The target is an ArsR family transcriptional regulator, with this sequence: MTGKESDSKSLMKRQTTGEDRVRMTARQLSEPRTVNWIASEADWSHEPTKRVLERLVDDGILHRDESGTHTTYYPDYRRQAIQEAMRLRDSEHTVEELTDRLAEMKTQIRDWEGEFGVESPNQLRGTLADESLDADEEDRRREIAREWEHLQRRIQIVGFAIREWDFLAPTTEPAEANS

Our starting design is a 94-residue minibinder: SEEELDEALKQEARVVLWHLQQANRSFLENIIGNDEDYQAFDSFKEKQSEIKDIYDEAMESTGEELKEKLEEFKEKAGELKEEIEEYIEEKKSQ

A model of the two together, with the target as the first chain:
């Protein structure tokens, strides 16, 4: 799939319902958006778009913000994190494997902290003001800052899955529960 | 034998724990979504941790100590399961 966003949007419209397109758009939001913005992005009309968004709010998938002039919608990031942790718990991974992965991610962050003398991805981005960096090093640090932010999110999710292993346990009946 | 009785009690406890886990999953999959739900989530999680500690201690016990700890476990697990199920029922009626 190479650089054909216009073609992809047109194909998606032919093969999906307006409701499907609204769901896709809402789940990909990077910031709060109004009904009109979402409807335009999904290529659908206002009223059915609003009805789908309200259902997604009722289902806990989206939040509604009414504090401003216009109502906006955004994903429930906490619910997304819980759902990702449940998927990890449902996988064939063991607590030991997840603990090892957690340690590896934390080690990578500590290595970056040591390499750059910083404590966060924002501080790493702050080092880009140094005029002595060449373009390749600037690009590398930008990429690492993005990777670091991703690892921080993954550490939260994996850590949560480990801490709440029993609470998140799948519904599969234990083999010895034949009472 | 005493060992056979202990294992029967432990198996019963595993089933009770499994039923509580089913309630947890129903809550997580179907209900959680707003601030009230996250407050309930925190409360249920803390109670689950306490109940699991009792369970773990019981599973390393035998005889009368096992019976006493498992009775406490079953009572608390049953109460939490009902609390979660009542919360789910109330949310579905809203």
């Amino acid at each position: 799939m190479t650089g054909k966003e216009s073609d992809s949007k047109s194909l998606m419209k032919r093969q999906t319902t307006g409701e499907d397109r609204v769901r896709m758009t809402a789940r990909q939001l990077s910031e709060p958006r109004t009904v009109n913005w979402i409807a335009s992005e999904a290529d659908w009309s206002h009223e059915p778009t609003k009805r789908v968004l309200e259902r997604l709010v009722d289902d806990g998938i989206l939040h509604r913000d009414e504090s401003g002039t216009h109502t906006t919608y955004y994903p429930d990031y906490r619910r997304q994190a819980i759902q990702e942790a449940m998927r990890l718990r449902d996988s064939e991974h063991t607590v030991e494997e997840l603990t090892d992965r957690l340690a590896e991610m934390k080690t990578q962050i500590r290595d970056w902290e040591g390499e750059f003398g910083v404590e966060s991805p924002n501080q790493l981005r702050g080092t880009l003001a140094d005029e002595s960096l060449d373009a390749d090093e600037e690009d590398r640090r930008r990429e690492i800052a993005r990777e670091w932010e991703h690892l921080q999110r993954r550490i939260q999710i994996v850590g949560f899955a480990i801490r709440e292993w029993d609470f998140l346990a799948p519904t599969t009946e234990p083999a010895e529960a034949n009472s | 034998s005493e060992e056979e009785l202990d294992e029967a009690l432990k198996q019963e406890a595993r089933v009770v724990l499994w039923h509580l886990q089913q309630a947890n999953r129903s809550f997580l999959e179907n209900i959680i979504g707003n601030d009230e739900d996250y407050q309930a989530f925190d409360s249920f999680k803390e109670k689950q941790s306490e109940i699991k500690d009792i369970y773990d201690e019981a599973m390393e016990s035998t005889g009368e100590e096992l019976k006493e700890k498992l009775e406490e476990f079953k009572e608390k697990a049953g109460e939490l399961k009902e609390e979660i199920e009542e919360y789910i029922e109330e949310k579905k009626s809203q």

The site combines two helical stretches of the target, one bearing Arg78, Arg79, Ile82, Met86 and Asp90, the other Glu164, Asp166, Phe167 and Leu168, with the loops beside them. The binder's first helix runs past Met86 and the target's tail, a short loop turns near Arg79, and its second helix reaches from Arg78 to Asp166. Every structure and every effect on binding here is inferred by computation, and none is measured. Each trial changes binder residues in the best design so far, which we call the parent.

Trial 1 is p.Asn24Tyr + p.Leu28Ile + p.Gly33Leu + p.Tyr38Trp, and predicted affinity decreases. Trp38 reaches the target's Ile82 but gives up the tyrosine's hydrogen bonds to Asp76 and the Arg79 backbone. Binder positions 28 and 41 lose the target's Phe167, although Tyr24 keeps it, and Leu33 only grazes target Arg79. Thinner cover over the Phe167 ring may contribute, but we cannot separate the four changes.

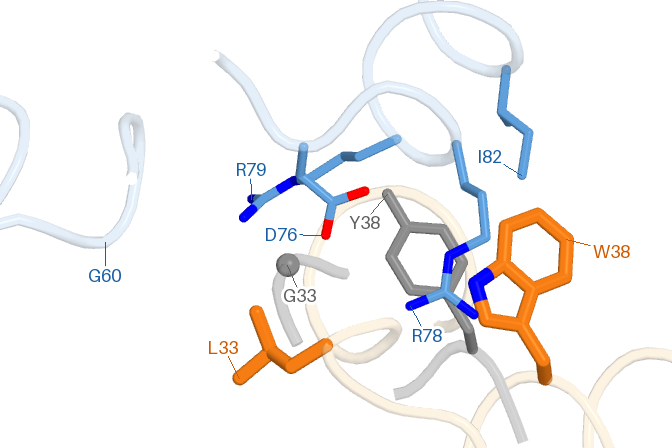
Here are p.Tyr38Trp and p.Gly33Leu near target Asp76, Arg78, Arg79 and Ile82, with old side chains gray, new ones orange and target residues blue. Only one of the repeated predictions is pictured each time, with dashes for its possible hydrogen bonds; the text counts only contacts that most of the models share.

In trial 2, p.Gln21Ile + p.Arg25Leu + p.Tyr38Trp + p.Gln48Val, computed binding goes down sharply. The variant cannot be placed reliably, so we have only the old contacts to reason from. The parent's Arg25 lies against the target's Met86, forms a salt bridge with Asp90 and hydrogen-bonds to the backbone of Leu168 and Ala169. Leucine can make none of those polar links, a plausible part of the loss.

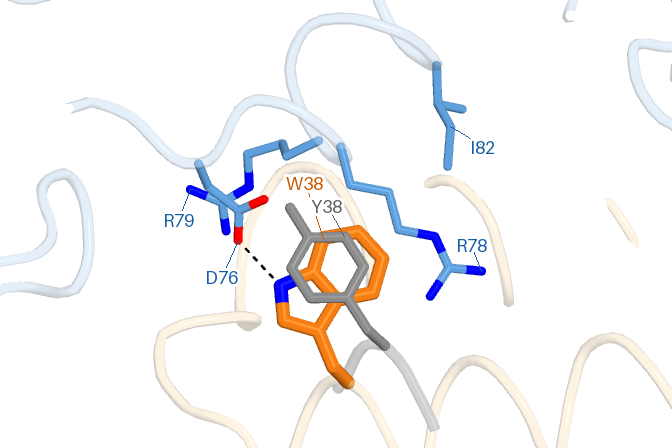
The change p.Tyr38Trp is shown with target Asp76, Arg78, Arg79 and Ile82.

Trial 3, p.Trp18Val + p.Arg25Tyr + p.Gly33Tyr + p.Phe44Ile, gives a much poorer predicted binder, with no dependable placement. In the parent, Trp18 lies along the target's Thr171 to Pro174, and Phe44 meets the target's Phe167. Shrinking both aromatic side chains while removing the charge at binder position 25 probably weakens several patches at once.

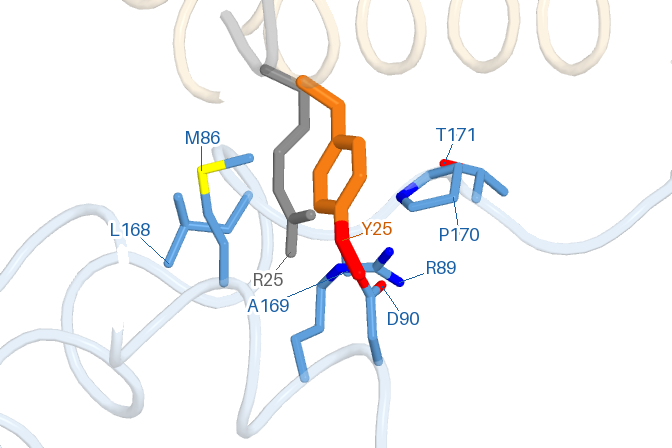
We see p.Arg25Tyr among target Met86, Asp90, Leu168 and Thr171.

With p.Val15Ile + p.Glu29Lys + p.Ile31Gln + p.Lys45Phe in trial 4, computed binding goes down. The binder's Lys45 rests against the target's Glu164 and Phe167, whereas Phe45 keeps only Glu164, so a rigid ring may fit less well here than a flexible chain. Lys29 still meets target Met86, and the binder's Ile15 and Gln31 add only glancing contacts.

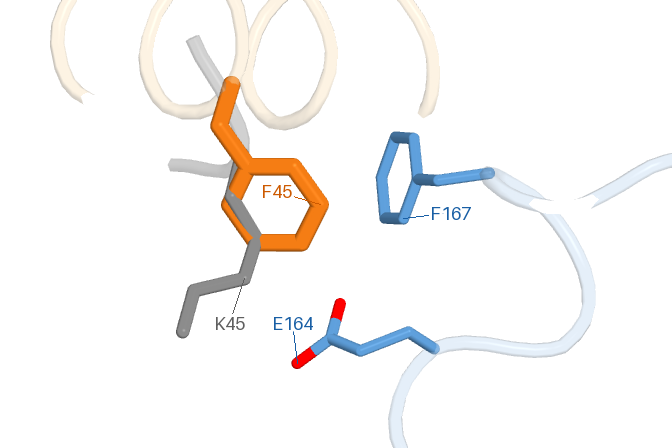
This is p.Lys45Phe beside target Glu164 and Phe167.

Trial 5 is p.Gln22His + p.Lys45Leu, and predicted affinity increases, making this the new parent. His22 keeps the contact with target Thr171, and Leu45 keeps both target Glu164 and Phe167, while the binder's Glu29 leaves target Met86. Leucine may offer the Phe167 ring a more hydrophobic neighbour, but the largely unchanged contacts do not reveal which change helps.

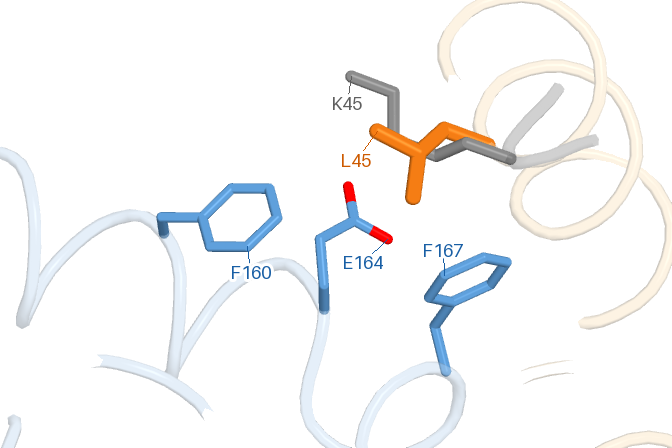
The change p.Lys45Leu appears with target Phe160, Glu164 and Phe167.

Trial 6, p.Gln11Ser + p.Arg25Lys + p.Leu28Tyr + p.Tyr38Gln, is predicted to be severely damaging. No trustworthy complex emerges. Lysine keeps the charge at position 25 but lacks arginine's broad, forked head, which may be needed to hold target Asp90 and the Leu168 backbone together. The binder also loses its ring at 38 and gains bulk at 28, so the cause remains open.

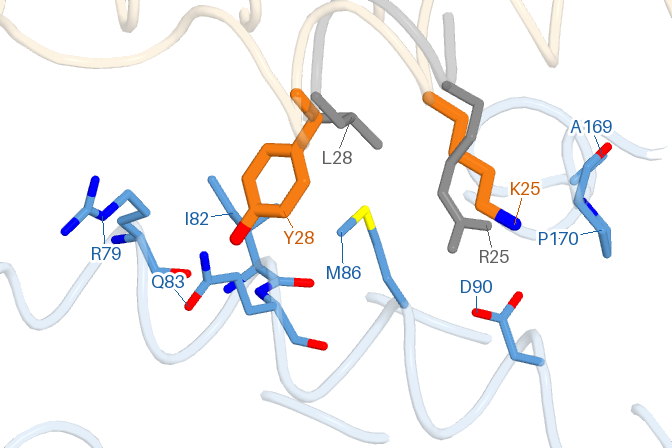
Laid onto the parent's pose, p.Arg25Lys and p.Leu28Tyr are shown with target Ile82, Met86 and Asp90.

In trial 7, p.Gly33His, predicted affinity decreases steeply. The parent's Gly33 only brushes the target's Asp76, and the variant's placement is uncertain, so contacts do not explain this. Glycine permits backbone angles that other residues resist, and the binder's loop may need that freedom, or simply have little room for a side chain.

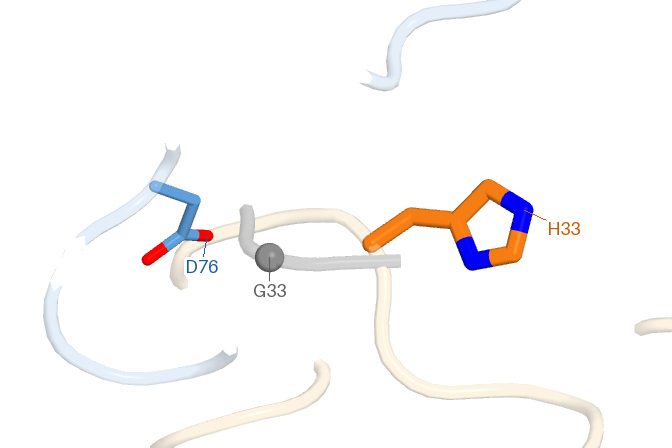
Laid onto the parent's pose, p.Gly33His appears near target Asp76.

Trial 8, p.Trp18Lys + p.Tyr38Asp, yields a far poorer predicted binder. Lys18 lets go of the target's Thr172, Glu173 and Pro174. Asp38 gains a salt bridge to target Arg78 but loses the hydrogen bonds to Asp76 and Arg79. A new charge pair apparently cannot make up for removing both aromatic surfaces.

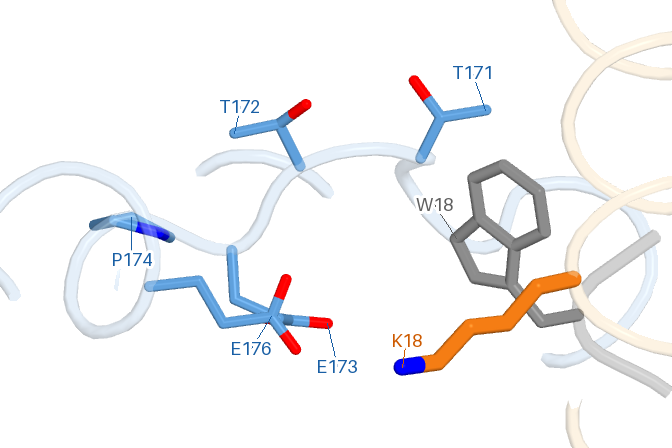
We see p.Trp18Lys with target Thr171, Thr172, Glu173 and Pro174.

For trial 9, p.Gln21His + p.Asn24Phe, computed binding goes down a long way. His21 gains a hydrogen bond to the target's Asp166 backbone and leans on Phe167. Yet the binder's Phe24 hardly reaches that ring, and its Leu28, Phe41 and Phe44 all lose it. The larger residues seem to disturb the hydrophobic cluster around Phe167.

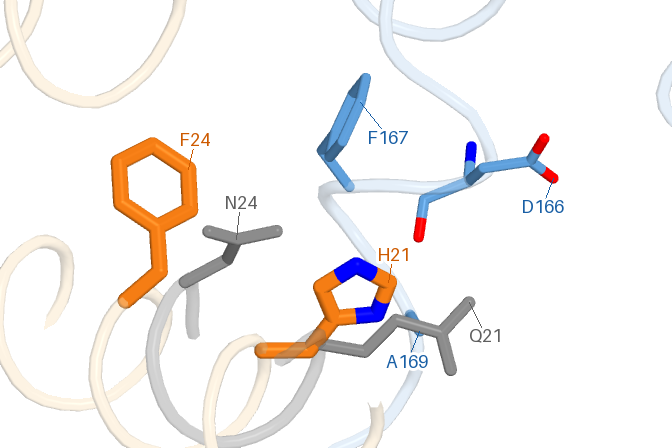
Here p.Gln21His and p.Asn24Phe are drawn with target Asp166, Phe167 and Ala169.

Trial 10 is p.Gln21Ile + p.Leu28His + p.Ile32Thr + p.Lys52Arg, and predicted affinity decreases greatly. We get no reliable arrangement of the two chains. The parent's Leu28 sits against the target's Met86 and Phe167, a greasy setting that probably suits a polar histidine poorly, though any of the other changes could contribute.

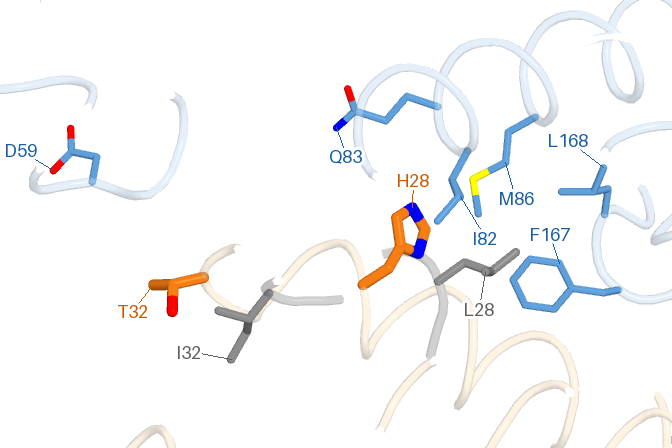
The changes p.Leu28His and p.Ile32Thr appear with target Asp59, Ile82, Met86 and Phe167.

Trial 11, p.Arg25Tyr + p.Phe41Ile, is predicted to be highly damaging, and the complex is again uncertain. Tyrosine cannot replace the arginine's salt bridge to target Asp90. Isoleucine offers less surface than Phe41, which spans the target's Arg78, Ile82, Phe160 and Phe167. Either loss could account for the result.

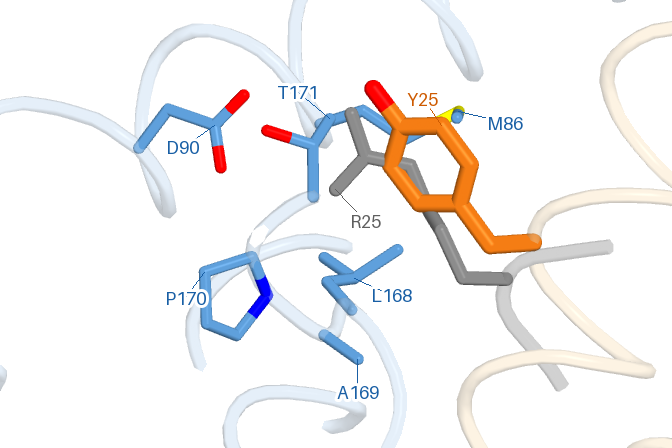
This is p.Arg25Tyr with target Met86, Asp90, Leu168 and Pro170.

With p.Gln48Phe in trial 12, computed binding goes up, and we carry the change forward. Phe48 retains the target's Phe167 and extends over Asp166. Elsewhere, the binder's Asn24 gains a hydrogen bond to the Phe167 backbone, and its Arg25 settles against target Leu168. This change stands alone, so it earns the credit, probably for enlarging the aromatic cluster around Phe167.

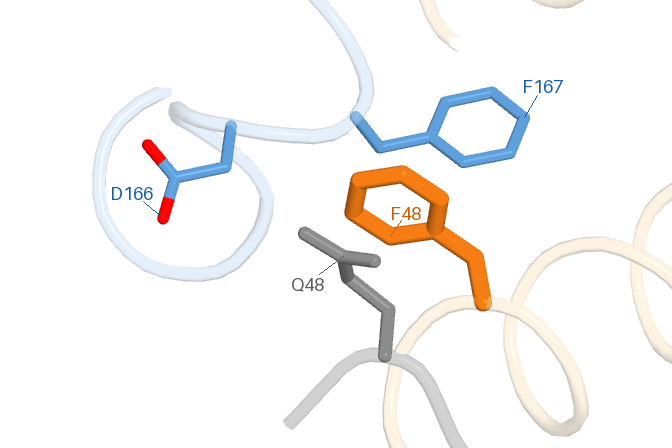
We see p.Gln48Phe beside target Asp166 and Phe167.

Trial 13, p.Tyr38Glu + p.Phe44Arg, produces a much poorer predicted binder. Glu38 makes no lasting contact where tyrosine engages the target's Asp76, Arg78 and Arg79. Arg44 only skims target Phe167, and the binder also loses Phe41's contact and Asn24's hydrogen bond with that residue. Replacing rings with charges appears to loosen both patches.

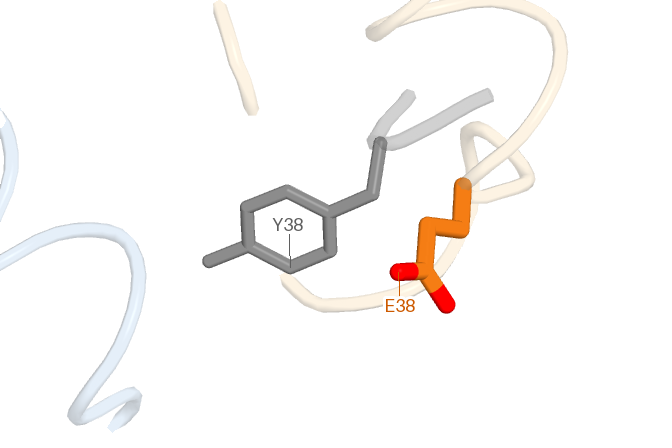
The change p.Tyr38Glu is shown with the old binder laid onto the new pose and no target residue close enough to draw.

In trial 14, p.Gln21Lys + p.Gly33Arg + p.Tyr38Glu + p.Leu45Tyr, predicted affinity decreases sharply. There is no credible placement from which to read new contacts. Losing the binder's loop glycine and its ring at 38 echoes earlier trials, and tyrosine at 45 may fit awkwardly against target Glu164 and Phe167.

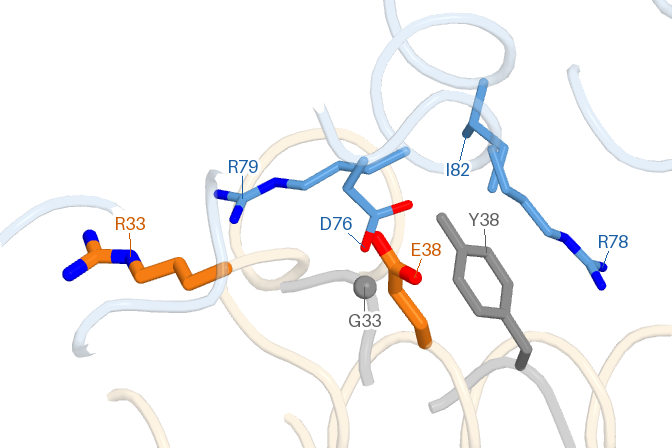
Here p.Tyr38Glu and p.Gly33Arg are drawn with target Asp76, Arg78, Arg79 and Ile82.

Trial 15, p.Val15Ile, is predicted to be tolerated, without a clear gain, so the parent stays. Valine brushes the target's Asn178, and isoleucine brushes Ala177 instead. Although the binder's Arg25 picks up target Pro170, an extra carbon at the edge of the interface seems to matter little.

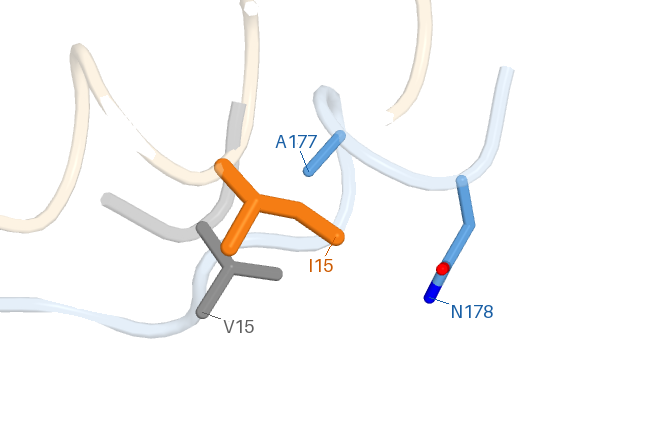
This is p.Val15Ile near target Ala177 and Asn178.

For trial 16, p.Tyr38Phe, computed binding is about level, and we keep the parent. Phe38 loses the hydrogen bonds to target Asp76 and Arg79, holds on to Arg78 and gains Ile82. The salt bridge to Arg78 passes from the binder's Asp42 to its Asp35. The hydroxyl therefore looks dispensable, which suggests that the ring is the useful part.

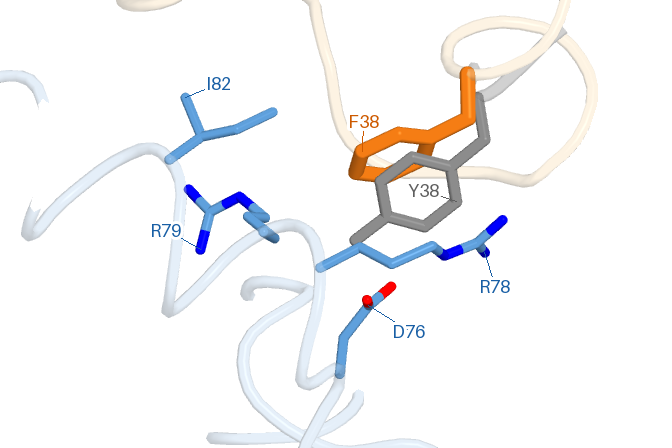
The change p.Tyr38Phe appears with target Asp76, Arg78, Arg79 and Ile82.

Trial 17, p.Trp18Tyr + p.Ile31Asp, leaves predicted affinity essentially unchanged, and neither change is kept. Tyr18 still lies along the target's Thr171, Glu173 and Pro174, without the hydrogen bond to Thr172, so another aromatic residue may serve here. Asp31 loses the backbone hydrogen bond and packing with target Arg79, and the contacts do not explain why that costs so little.

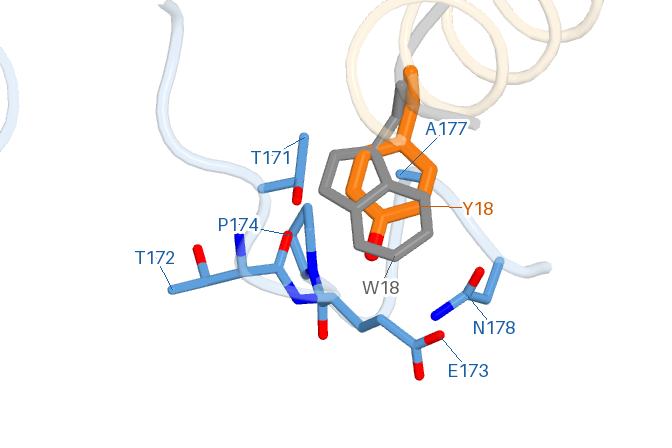
We see p.Trp18Tyr with target Thr171, Thr172, Glu173 and Pro174.

Trial 18, p.Ile31Leu + p.Ile32Gly + p.Tyr38Phe + p.Tyr55Glu, gives a better predicted binder, which becomes the parent. Leu31 keeps its backbone hydrogen bond to target Arg79 and reaches Ile82, while Phe38 nestles against the target's Arg78, Arg79 and Ile82. Gly32 makes little contact itself but may let the binder's loop relax, since Gly33 now forms a hydrogen bond with the backbone of target Gly60. The binder's Leu28 gains target Leu168, its Phe44 leaves target Phe167, and position 55 stays off the interface. Since p.Tyr38Phe alone is neutral, the gain presumably involves the other changes or their combination.

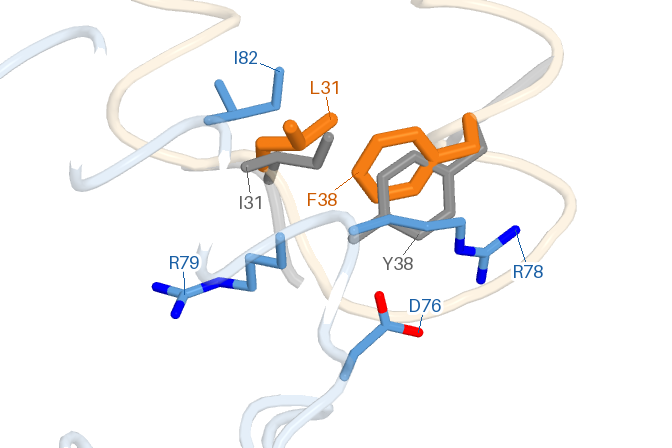
Here p.Tyr38Phe and p.Ile31Leu are drawn with target Asp76, Arg78, Arg79 and Ile82.

That design is the best overall, a far better predicted binder than the start, with a confidently modelled interface. It carries p.Gln22His + p.Ile31Leu + p.Ile32Gly + p.Tyr38Phe + p.Lys45Leu + p.Gln48Phe + p.Tyr55Glu.

Its sequence is: SEEELDEALKQEARVVLWHLQHANRSFLENLGGNDEDFQAFDSFLEKFSEIKDIEDEAMESTGEELKEKLEEFKEKAGELKEEIEEYIEEKKSQ

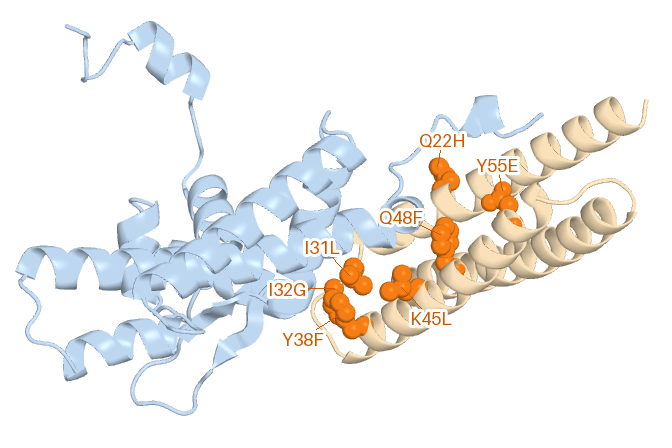
The whole final complex shows the target in pale blue and the binder in pale orange, with side chains that differ from the start as orange spheres.

So what does this target want? The predictions favor a hydrophobic collar around its Phe167, built from the binder's Leu28, Phe41, Leu45 and Phe48. At the rim, the binder's Gln21 and Asn24 hydrogen-bond to the target's backbone, and its Lys52 pairs with target Asp166. They also favor arginine at binder position 25, linking target Asp90 to the Leu168 backbone, although that residue is never changed alone.

Toward the target's Arg78, Arg79 and Ile82, the predictions favor phenylalanine or tyrosine at binder position 38, beside a loop with glycine at 33 and, in the best combination, Leu31 and Gly32. Along the target's tail, they favor tryptophan or tyrosine at binder position 18. They argue against a bulky side chain at 33, against trading the interface's aromatic rings for charges, and against changes that pull the binder's hydrophobic residues away from Phe167, even when a new hydrogen bond comes in return.